Binder design against the Hymenobacter HTH LytTR-type domain-containing protein

The target is the HTH LytTR-type domain-containing protein from Hymenobacter.

Target sequence: MKVNKKIVRVNYAELLYIEALSDYSVLVLDKQKLIVYSTLKVLESRLPATQFARVHRSYIVNTKRIDAVEDHILGFGKHEIPVSKSYQEGFYRRLRGA

Starting minibinder: QRRPLDFILVLILRINDDDEERTVAIPFDVPEEAFDLDDEGFVLALFDGMRDGIEEVRNRRIRRRAFEVVERELDEFLQ

Here is the predicted structure of the unmutated complex.
């Protein structure tokens, strides 16, 4: 068994949004996706609330990368991320107070 | 210079075992002030951050073999 190891830096500016996938999360970046062994709950606690917001049980978004908002759907280029009902009040309050 | 961190760190382990390749990627934190330390202090902060990240994943039902590999690699870093 051989193990190669490295540490990589993921800049916040590269992150569009994060999606829950089973036991892990997918960091959706500008040019790639990175699957990490973490949960949205853990990631939410580590990411700055001034830039990242939980909007759905399955999504955290980079609020600086939102390029469209319509009917509680957030646009990230061709990707659309819903803000579920239970998250809507907190999300819009945070955007207004930002 | 002190400024808010604008990135996260990810420990990536690529495991090759019997013609099967797997990647385990674990995000972790270091304190902002760790970037003001000398090289030895920074490395120790990296190890502490990686250990914390692994312990947070351990309490989940993630493949146990990957955990054992990650723990062993951290122990080797601490040597």
């Amino acid at each position: 068994m051989k193990v190669n190891k490295k540490i990589v830096r993921v800049n916040y500016a590269e992150l569009l949004y994060i999606e829950a996938l089973s036991d892990y999360s997918v960091l959706v970046l500008d040019k790639q996706k990175l699957i990490v062994y973490s949960t949205l709950k853990v990631l939410e606690s580590r990411l700055p609330a001034t830039q990242f917001a939980r909007v759905h049980r399955s999504y955290i978004v980079n609020t600086k990368r939102i390029d469209a908002v319509e009917d509680h759907i957030l646009g990230f280029g061709k990707h659309e991320i819903p803000v579920s009902k239970s998250y809507q009040e907190g999300f819009y309050r945070r955007l207004r107070g930002a | 210079q002190r400024r808010p961190l604008d990135f996260i760190l990810v420990l990536i382990l690529r495991i090759n075992d019997d013609d099967e390749e797997r990647t385990v990627a674990i995000p972790f934190d270091v304190p902002e002030e760790a970037f003001d330390l000398d090289d030895e202090g920074f490395v120790l902060a990296l190890f502490d951050g990686m250990r914390d990240g692994i312990e947070e994943v351990r309490n989940r039902r993630i493949r146990r073999r990957a955990f054992e590999v990650v723990e062993r690699e951290l122990d080797e870093f601490l040597q």

All structures and outcomes here come from a predictive model rather than from measurement, so real binding may differ.

Trial 1 makes the substitutions V10P, L13E and D29E in the starting design, the first parent. Binder Val10 pairs its backbone with target Val8 and touches target Leu34, while binder Leu13 lies against target Lys5 and binder Asp29 forms a salt bridge with target Arg46. The variant greatly underperforms in silico and cannot be reliably placed. Proline lacks the amide hydrogen used in strand pairing, a plausible cause, though the other substitutions may contribute.

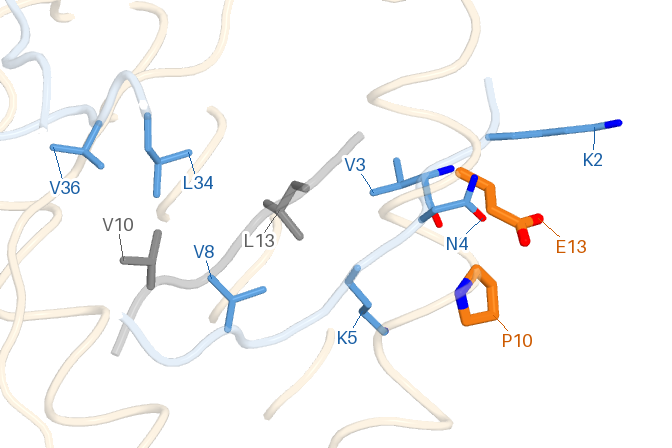
V10P and L13E overlaid on the parent's pose near target Lys5, Val8 and Leu34, with old side chains gray, new ones orange and target residues blue. Throughout, dashed lines are the polar contacts of just the one model drawn; the text follows the consensus of the predictions, so the two can differ.

Trial 2 combines R14H and R72V. Binder Arg14 shares a backbone hydrogen bond with target Asn4, and binder Arg72 grazes target Met1 and Val3. The modelled interaction is essentially unchanged. Histidine keeps the bond, which needs no particular side chain, and valine makes no lasting contact.

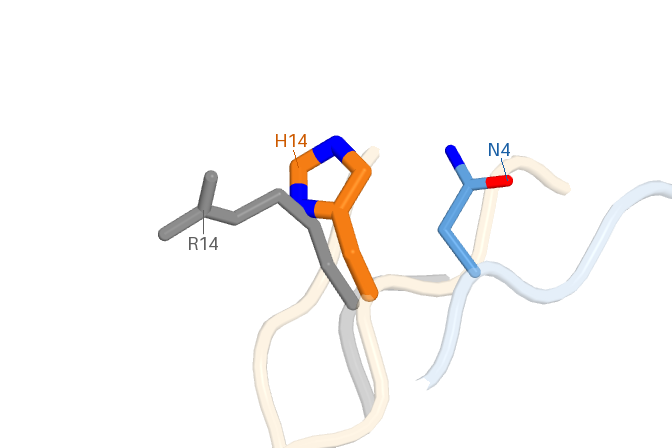
R14H beside target Asn4.

Trial 3 introduces L13N and P27E. Binder Leu13 touches target Lys5, and binder Pro27 nestles against target Val36, Ser38 and Leu43. The result is a large predicted loss, with no dependable binding geometry. A charge may be unwelcome in the proline's mostly nonpolar site, but its effect is not isolated.

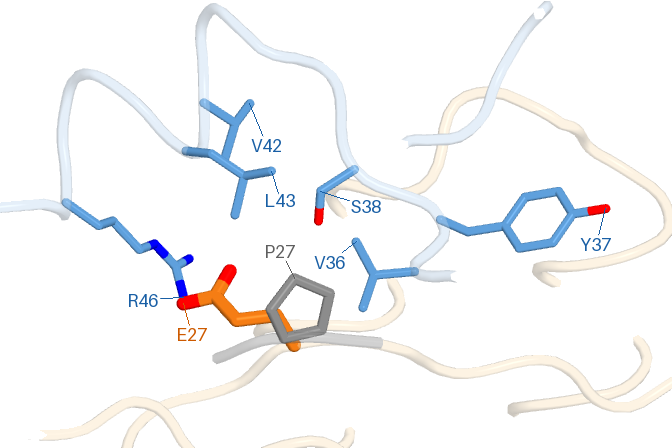
P27E among target Val36, Ser38, Leu43 and Arg46.

Trial 4 makes I12R, E56D and E73Q. Binder Ile12 rests against target Lys6 and Val8, while binder Glu56 and Glu73 form salt bridges with target Arg46 and Lys5, respectively. The modelled interaction gets much weaker, and its arrangement is uncertain. Repulsion between the new arginine and target Lys6 could contribute, as could disturbed salt bridges.

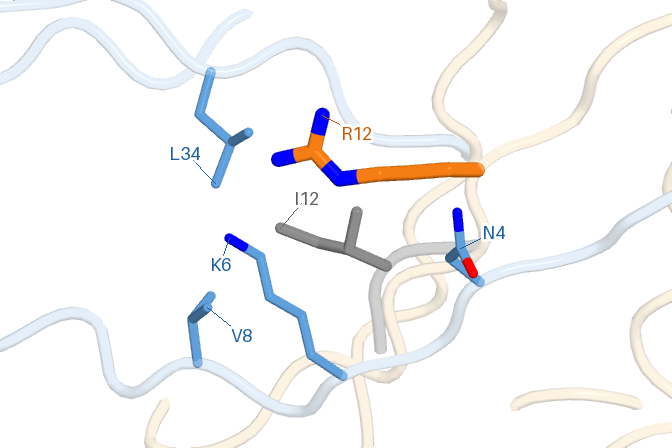
I12R overlaid on the parent's pose near target Lys6 and Val8.

Trial 5 tests L13E, V57Y and R61I. Binder Leu13 contacts target Lys5, binder Val57 contacts target Tyr37, and binder Arg61 brushes target Asp23. This variant underperforms in silico, leaving no trustworthy structure to explain why. Every replacement of binder Leu13 so far accompanies a loss, although always alongside other substitutions.

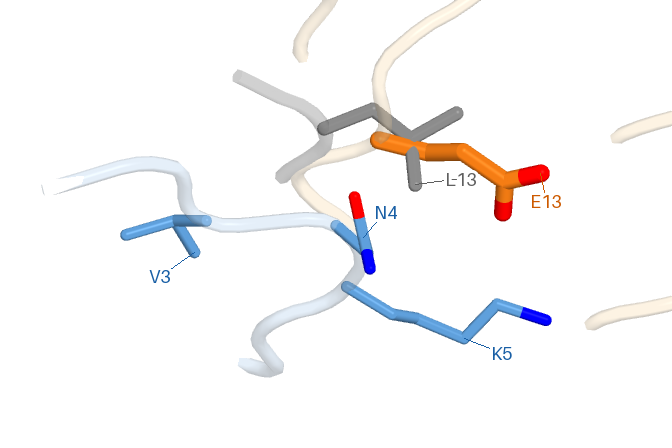
L13E near target Val3, Asn4 and Lys5.

Trial 6 pairs V10Y with R60V. Binder Val10 sits against target Leu34, and binder Arg60 against target Thr39. A large predicted loss follows, and the model cannot settle on a complex. Tyrosine may be too bulky for the valine's space, though losing the arginine could also matter.

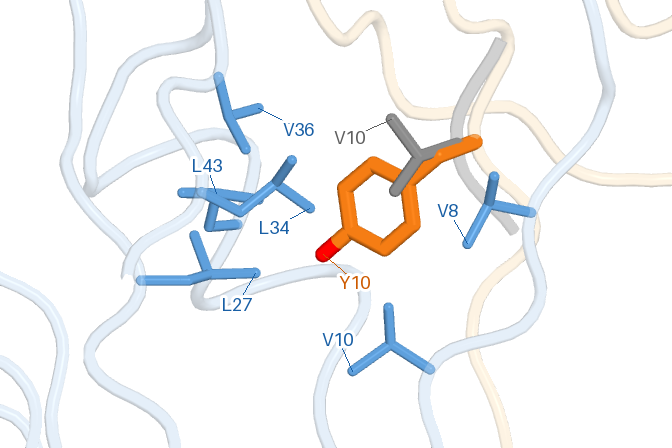
V10Y among target Val8, Leu34 and Val36.

Trial 7 makes L9Y and I12E in the binder's first strand, where the leucine touches target Arg9 and the isoleucine touches target Lys6 and Val8. The variant far outperforms the parent in silico, and both substitutions carry forward. Binder Tyr9 hydrogen-bonds to target Arg9 and also reaches target Ile7. Binder Glu12 keeps the old contacts while placing a negative charge by target Lys6. Elsewhere, binder Leu11 and Arg58 gain contacts with target Lys5 and Thr39, respectively. Broader packing and charge complementarity may both help.

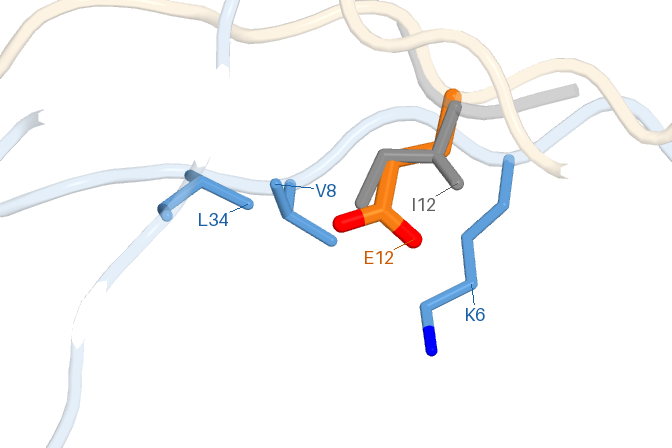
I12E beside target Lys6, Val8 and Leu34.

Trial 8 introduces D29T, N59D and V69I. In the binder's loops, Asp29 forms a salt bridge with target Arg46 and Asn59 skims target Asp23; helical binder Val69 now has no stable contact. The modelled interaction gets stronger, making this variant the parent. Binder Thr29 only grazes target Arg46, which gains a hydrogen bond from the backbone of binder Asp52. The other new residues make no persistent contact. Rearrangement around that arginine may help, but no single substitution can be credited.

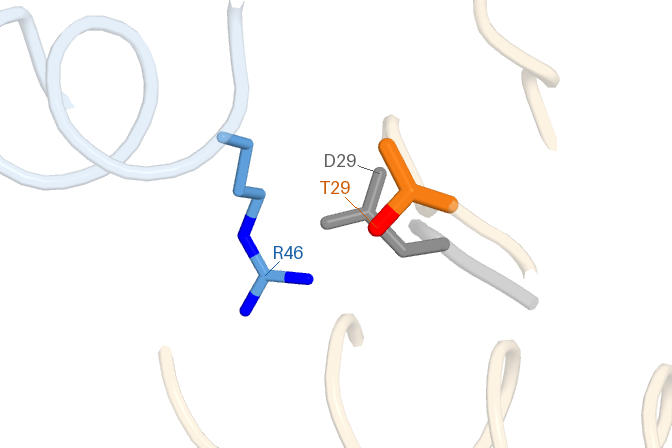
D29T beside target Arg46.

Trial 9 combines I8M and Y9F. Binder Ile8 pairs with the backbone of target Val10 and touches target Tyr12, while binder Tyr9 lies across target Ile7 and Arg9. The predicted loss is large. Both new side chains reach additional target residues, but binder Asp6 loses its backbone pairing with target Tyr12, and binder Val10 leaves target Leu34. The extra packing may come at the expense of strand alignment.

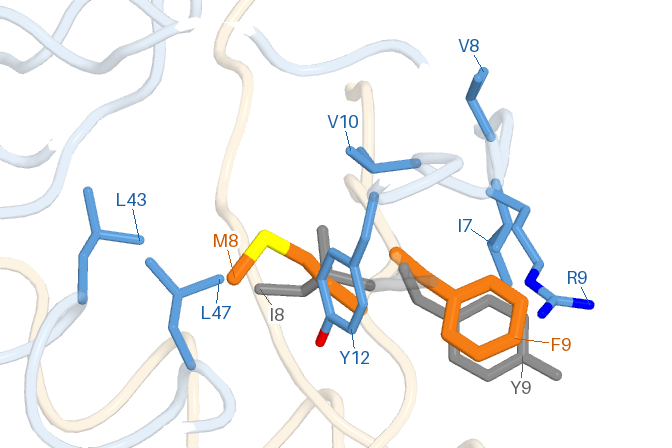
I8M and Y9F near target Ile7, Arg9, Tyr12 and Leu47.

Trial 10 makes Y9R and V24F. Binder Tyr9 covers target Ile7 and Arg9, and Val24, in the binder's second strand, touches target Tyr37. The modelled interaction gets weaker. Phenylalanine retains the valine's contact, but the new arginine sits close to target Arg9, suggesting repulsion. A salt bridge between binder Glu12 and target Lys6 also disappears.

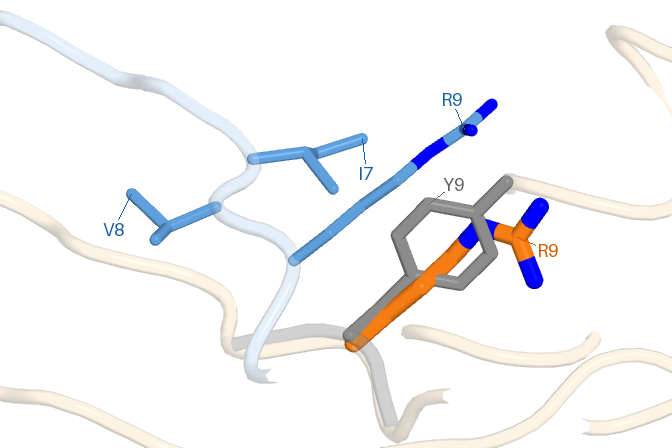
Y9R beside target Ile7 and Arg9.

Trial 11 tests L5Y and A25V. Binder Leu5 brushes target Tyr12, while binder Ala25 touches target Val36 and pairs with the backbone of target Tyr37. The variant underperforms in silico. Both positions keep their contacts, and although binder Arg58 leaves target Thr39, the contacts offer no clear explanation.

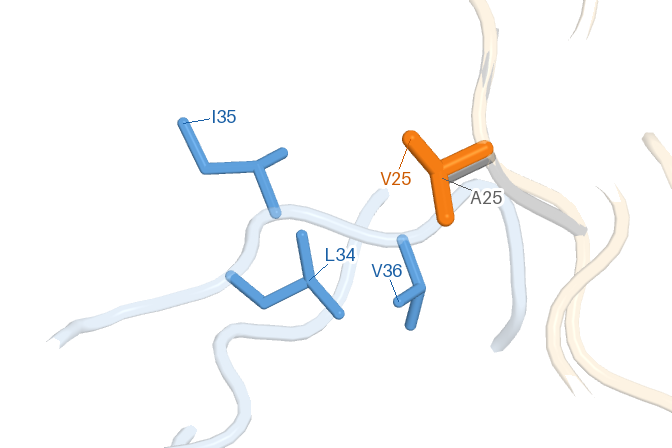
A25V near target Leu34, Ile35 and Val36.

Trial 12 introduces D6W and F35E. Binder Asp6 shares a backbone hydrogen bond with target Tyr12, and Phe35, in the binder's first helix, just reaches target Arg9. A large predicted loss results. Tryptophan keeps the bond and glutamate has no lasting contact, while binder Val10, Val57 and Arg58 lose packing interactions. These scattered changes could reflect a shift in the binder's fold or seating.

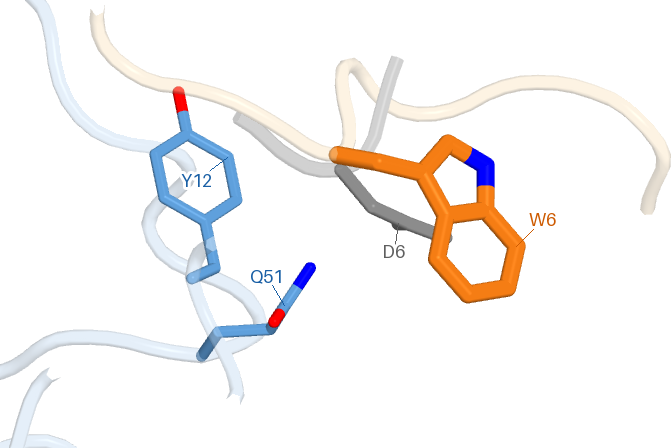
D6W near target Tyr12 and Gln51.

Trial 13 combines the reversion T29D with E73S. Binder Thr29 grazes target Arg46, and Glu73, in the binder's third helix, forms a salt bridge with target Lys5. The outcome is a predicted loss. Aspartate restores its salt bridge, but binder Asp52 loses its hydrogen bond to target Arg46, and serine hardly reaches target Lys5. Either lost interaction could be responsible.

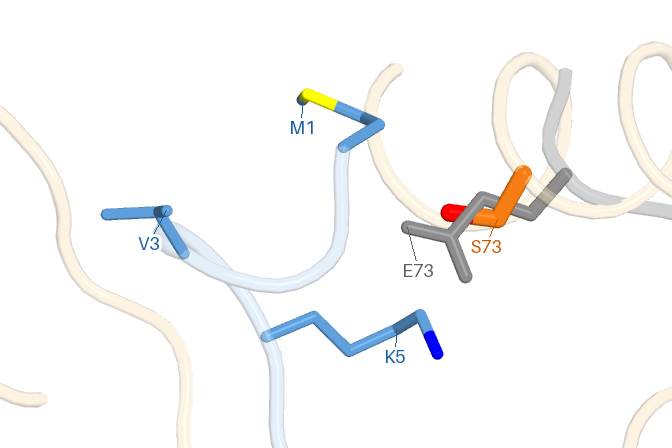
E73S near target Met1, Val3 and Lys5.

Trial 14 makes L5V and E56R. Binder Leu5 lightly touches target Tyr12, and Glu56, in the binder's second helix, rests on target Val42. The variant roughly matches the parent in silico and is not kept. Arginine preserves the packing but approaches target Arg46. A new salt bridge from binder Asp52 to that residue may offset the repulsion.

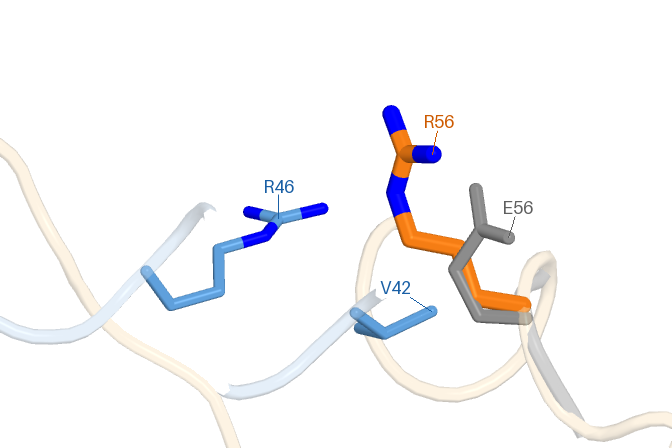
E56R beside target Val42 and Arg46.

Trial 15 tests V10S and V24T. Binder Val10 fits against target Val8 and Leu34, and binder Val24 against target Tyr37. The modelled interaction gets much weaker. Threonine holds its contact, whereas serine keeps only the backbone pairing. Lost hydrophobic packing at binder position 10 is the likelier cause, although it is not isolated.

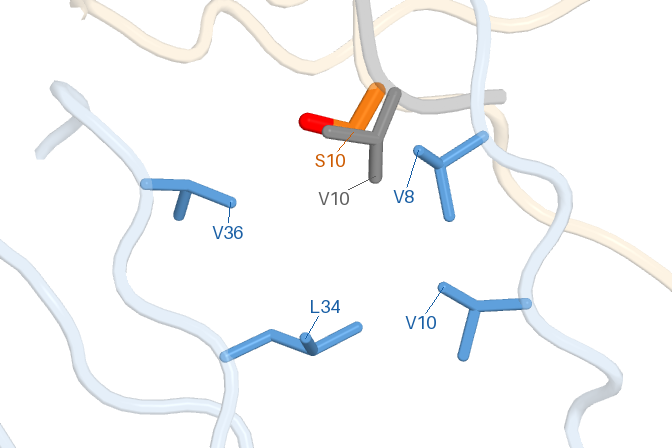
V10S among target Val8, Val10, Leu34 and Val36.

Trial 16 brings together D6V, I8V and V24T. Binder Asp6 and Ile8 both contact target Tyr12, and binder Val24 meets target Tyr37. The variant underperforms by a wide margin in silico, with no reliable placement. Shortening the isoleucine might loosen that end of the strand, but the cause is unresolved.

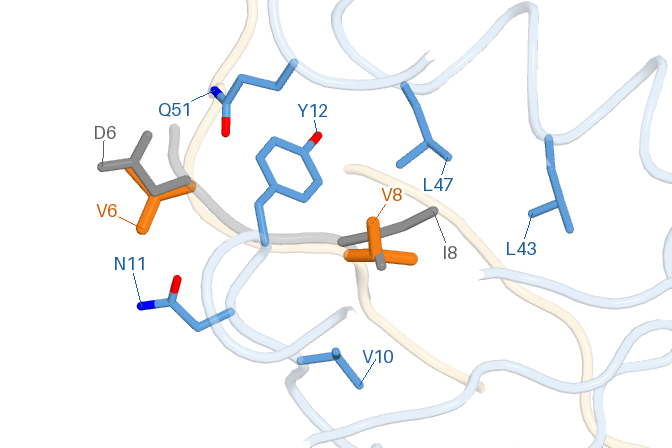
I8V and D6V near target Val10, Tyr12 and Leu47.

Trial 17 makes A25V, I26F and F28E along the binder's second strand. The alanine touches target Val36, the isoleucine skims target Tyr37, and the phenylalanine lies against target Ile7. There is a large predicted loss and no well-defined complex. Putting a charge against target Ile7 is probably costly, and the two larger side chains may crowd the strand.

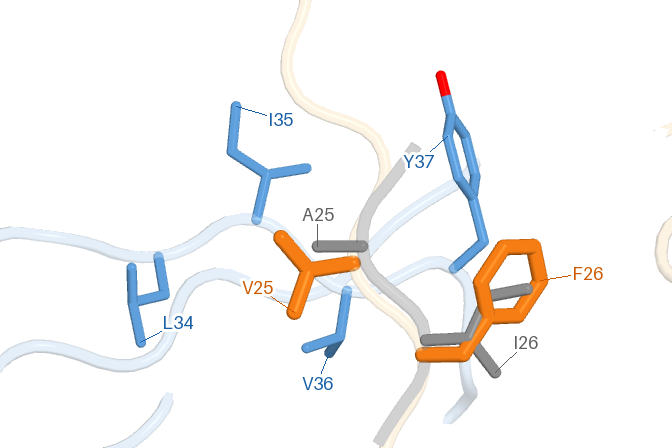
A25V and I26F near target Val36 and Tyr37.

Trial 18 introduces I8H, R14M and A25Y. Binder Ile8, Arg14 and Ala25 pair their backbones with target Val10, Asn4 and Tyr37, respectively. The modelled interaction becomes far weaker, and the binder's position is uncertain. A polar ring replacing isoleucine, or a bulky one replacing alanine, could upset the pairing.

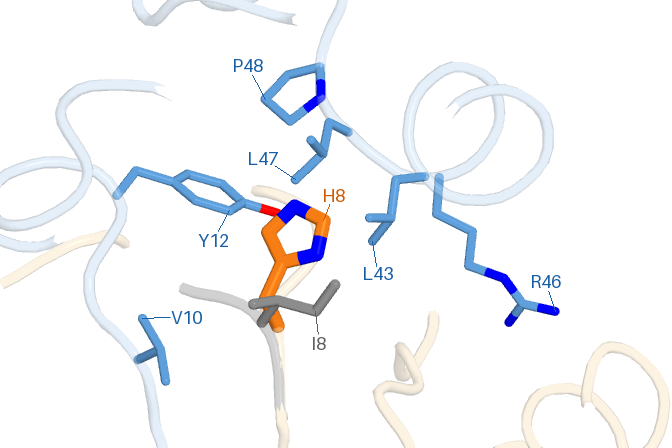
I8H overlaid on the parent's pose near target Val10, Tyr12 and Leu47.

Trial 19 pairs Y9F with R14Q. Binder Tyr9 contacts target Ile7 and Arg9, and binder Arg14 contacts target Asn4. The prediction is about level, so the parent stays. Both replacements preserve these contacts. This suggests that the tyrosine's ring matters more than its hydroxyl, and points to I8M as the likelier source of the loss in trial 9.

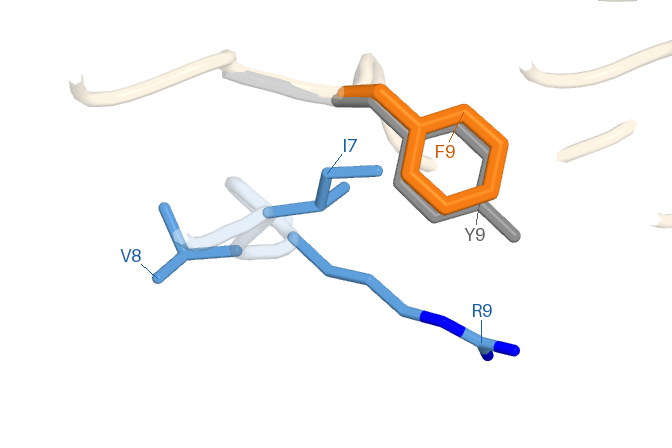
Y9F beside target Ile7, Val8 and Arg9.

The best design overall comes from trial 8 and carries L9Y, I12E, D29T, N59D and V69I. It far outperforms the starting design in silico, and its interface is predicted with confidence.

Final sequence: QRRPLDFIYVLELRINDDDEERTVAIPFTVPEEAFDLDDEGFVLALFDGMRDGIEEVRDRRIRRRAFEIVERELDEFLQ

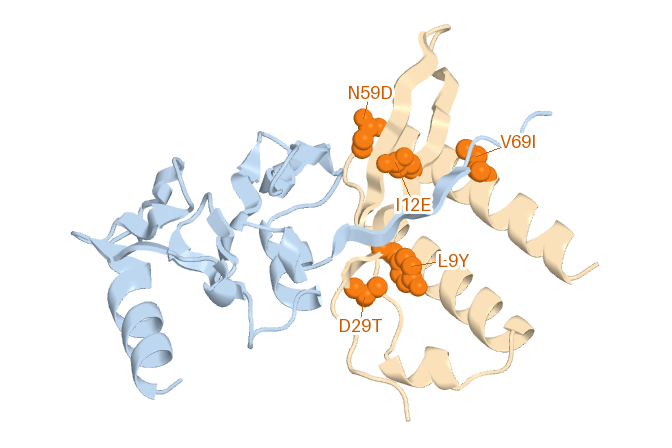
The whole final complex, with the target pale blue, the binder pale orange and side chains that differ from the start as orange spheres.

The predictions favor a binder that pairs backbones with two stretches of the target: binder positions 6 to 14 run along target Tyr12 to Asn4, and binder Ala25 pairs with target Tyr37. In the binder's first strand, they prefer branched hydrophobic Ile8 and Val10, an aromatic ring at position 9 over target Ile7 and Arg9, and Leu13 against target Lys5. The favored second strand keeps compact Ala25 and Pro27 against target Val36, and nonpolar Phe28 against target Ile7. Acidic binder residues at 12 and 73 complement target Lys6 and Lys5, whereas a salt bridge to target Arg46 appears dispensable. Binder position 14 tolerates histidine or glutamine, and position 56 tolerates arginine.

The predictions disfavor proline, serine or tyrosine at binder position 10, the tested replacements of binder Ile8 and Leu13, a positive charge facing target Arg9, added bulk at binder position 25, and acidic residues at binder positions 27 and 28. Because every trial combines substitutions, these preferences for individual positions remain inferences.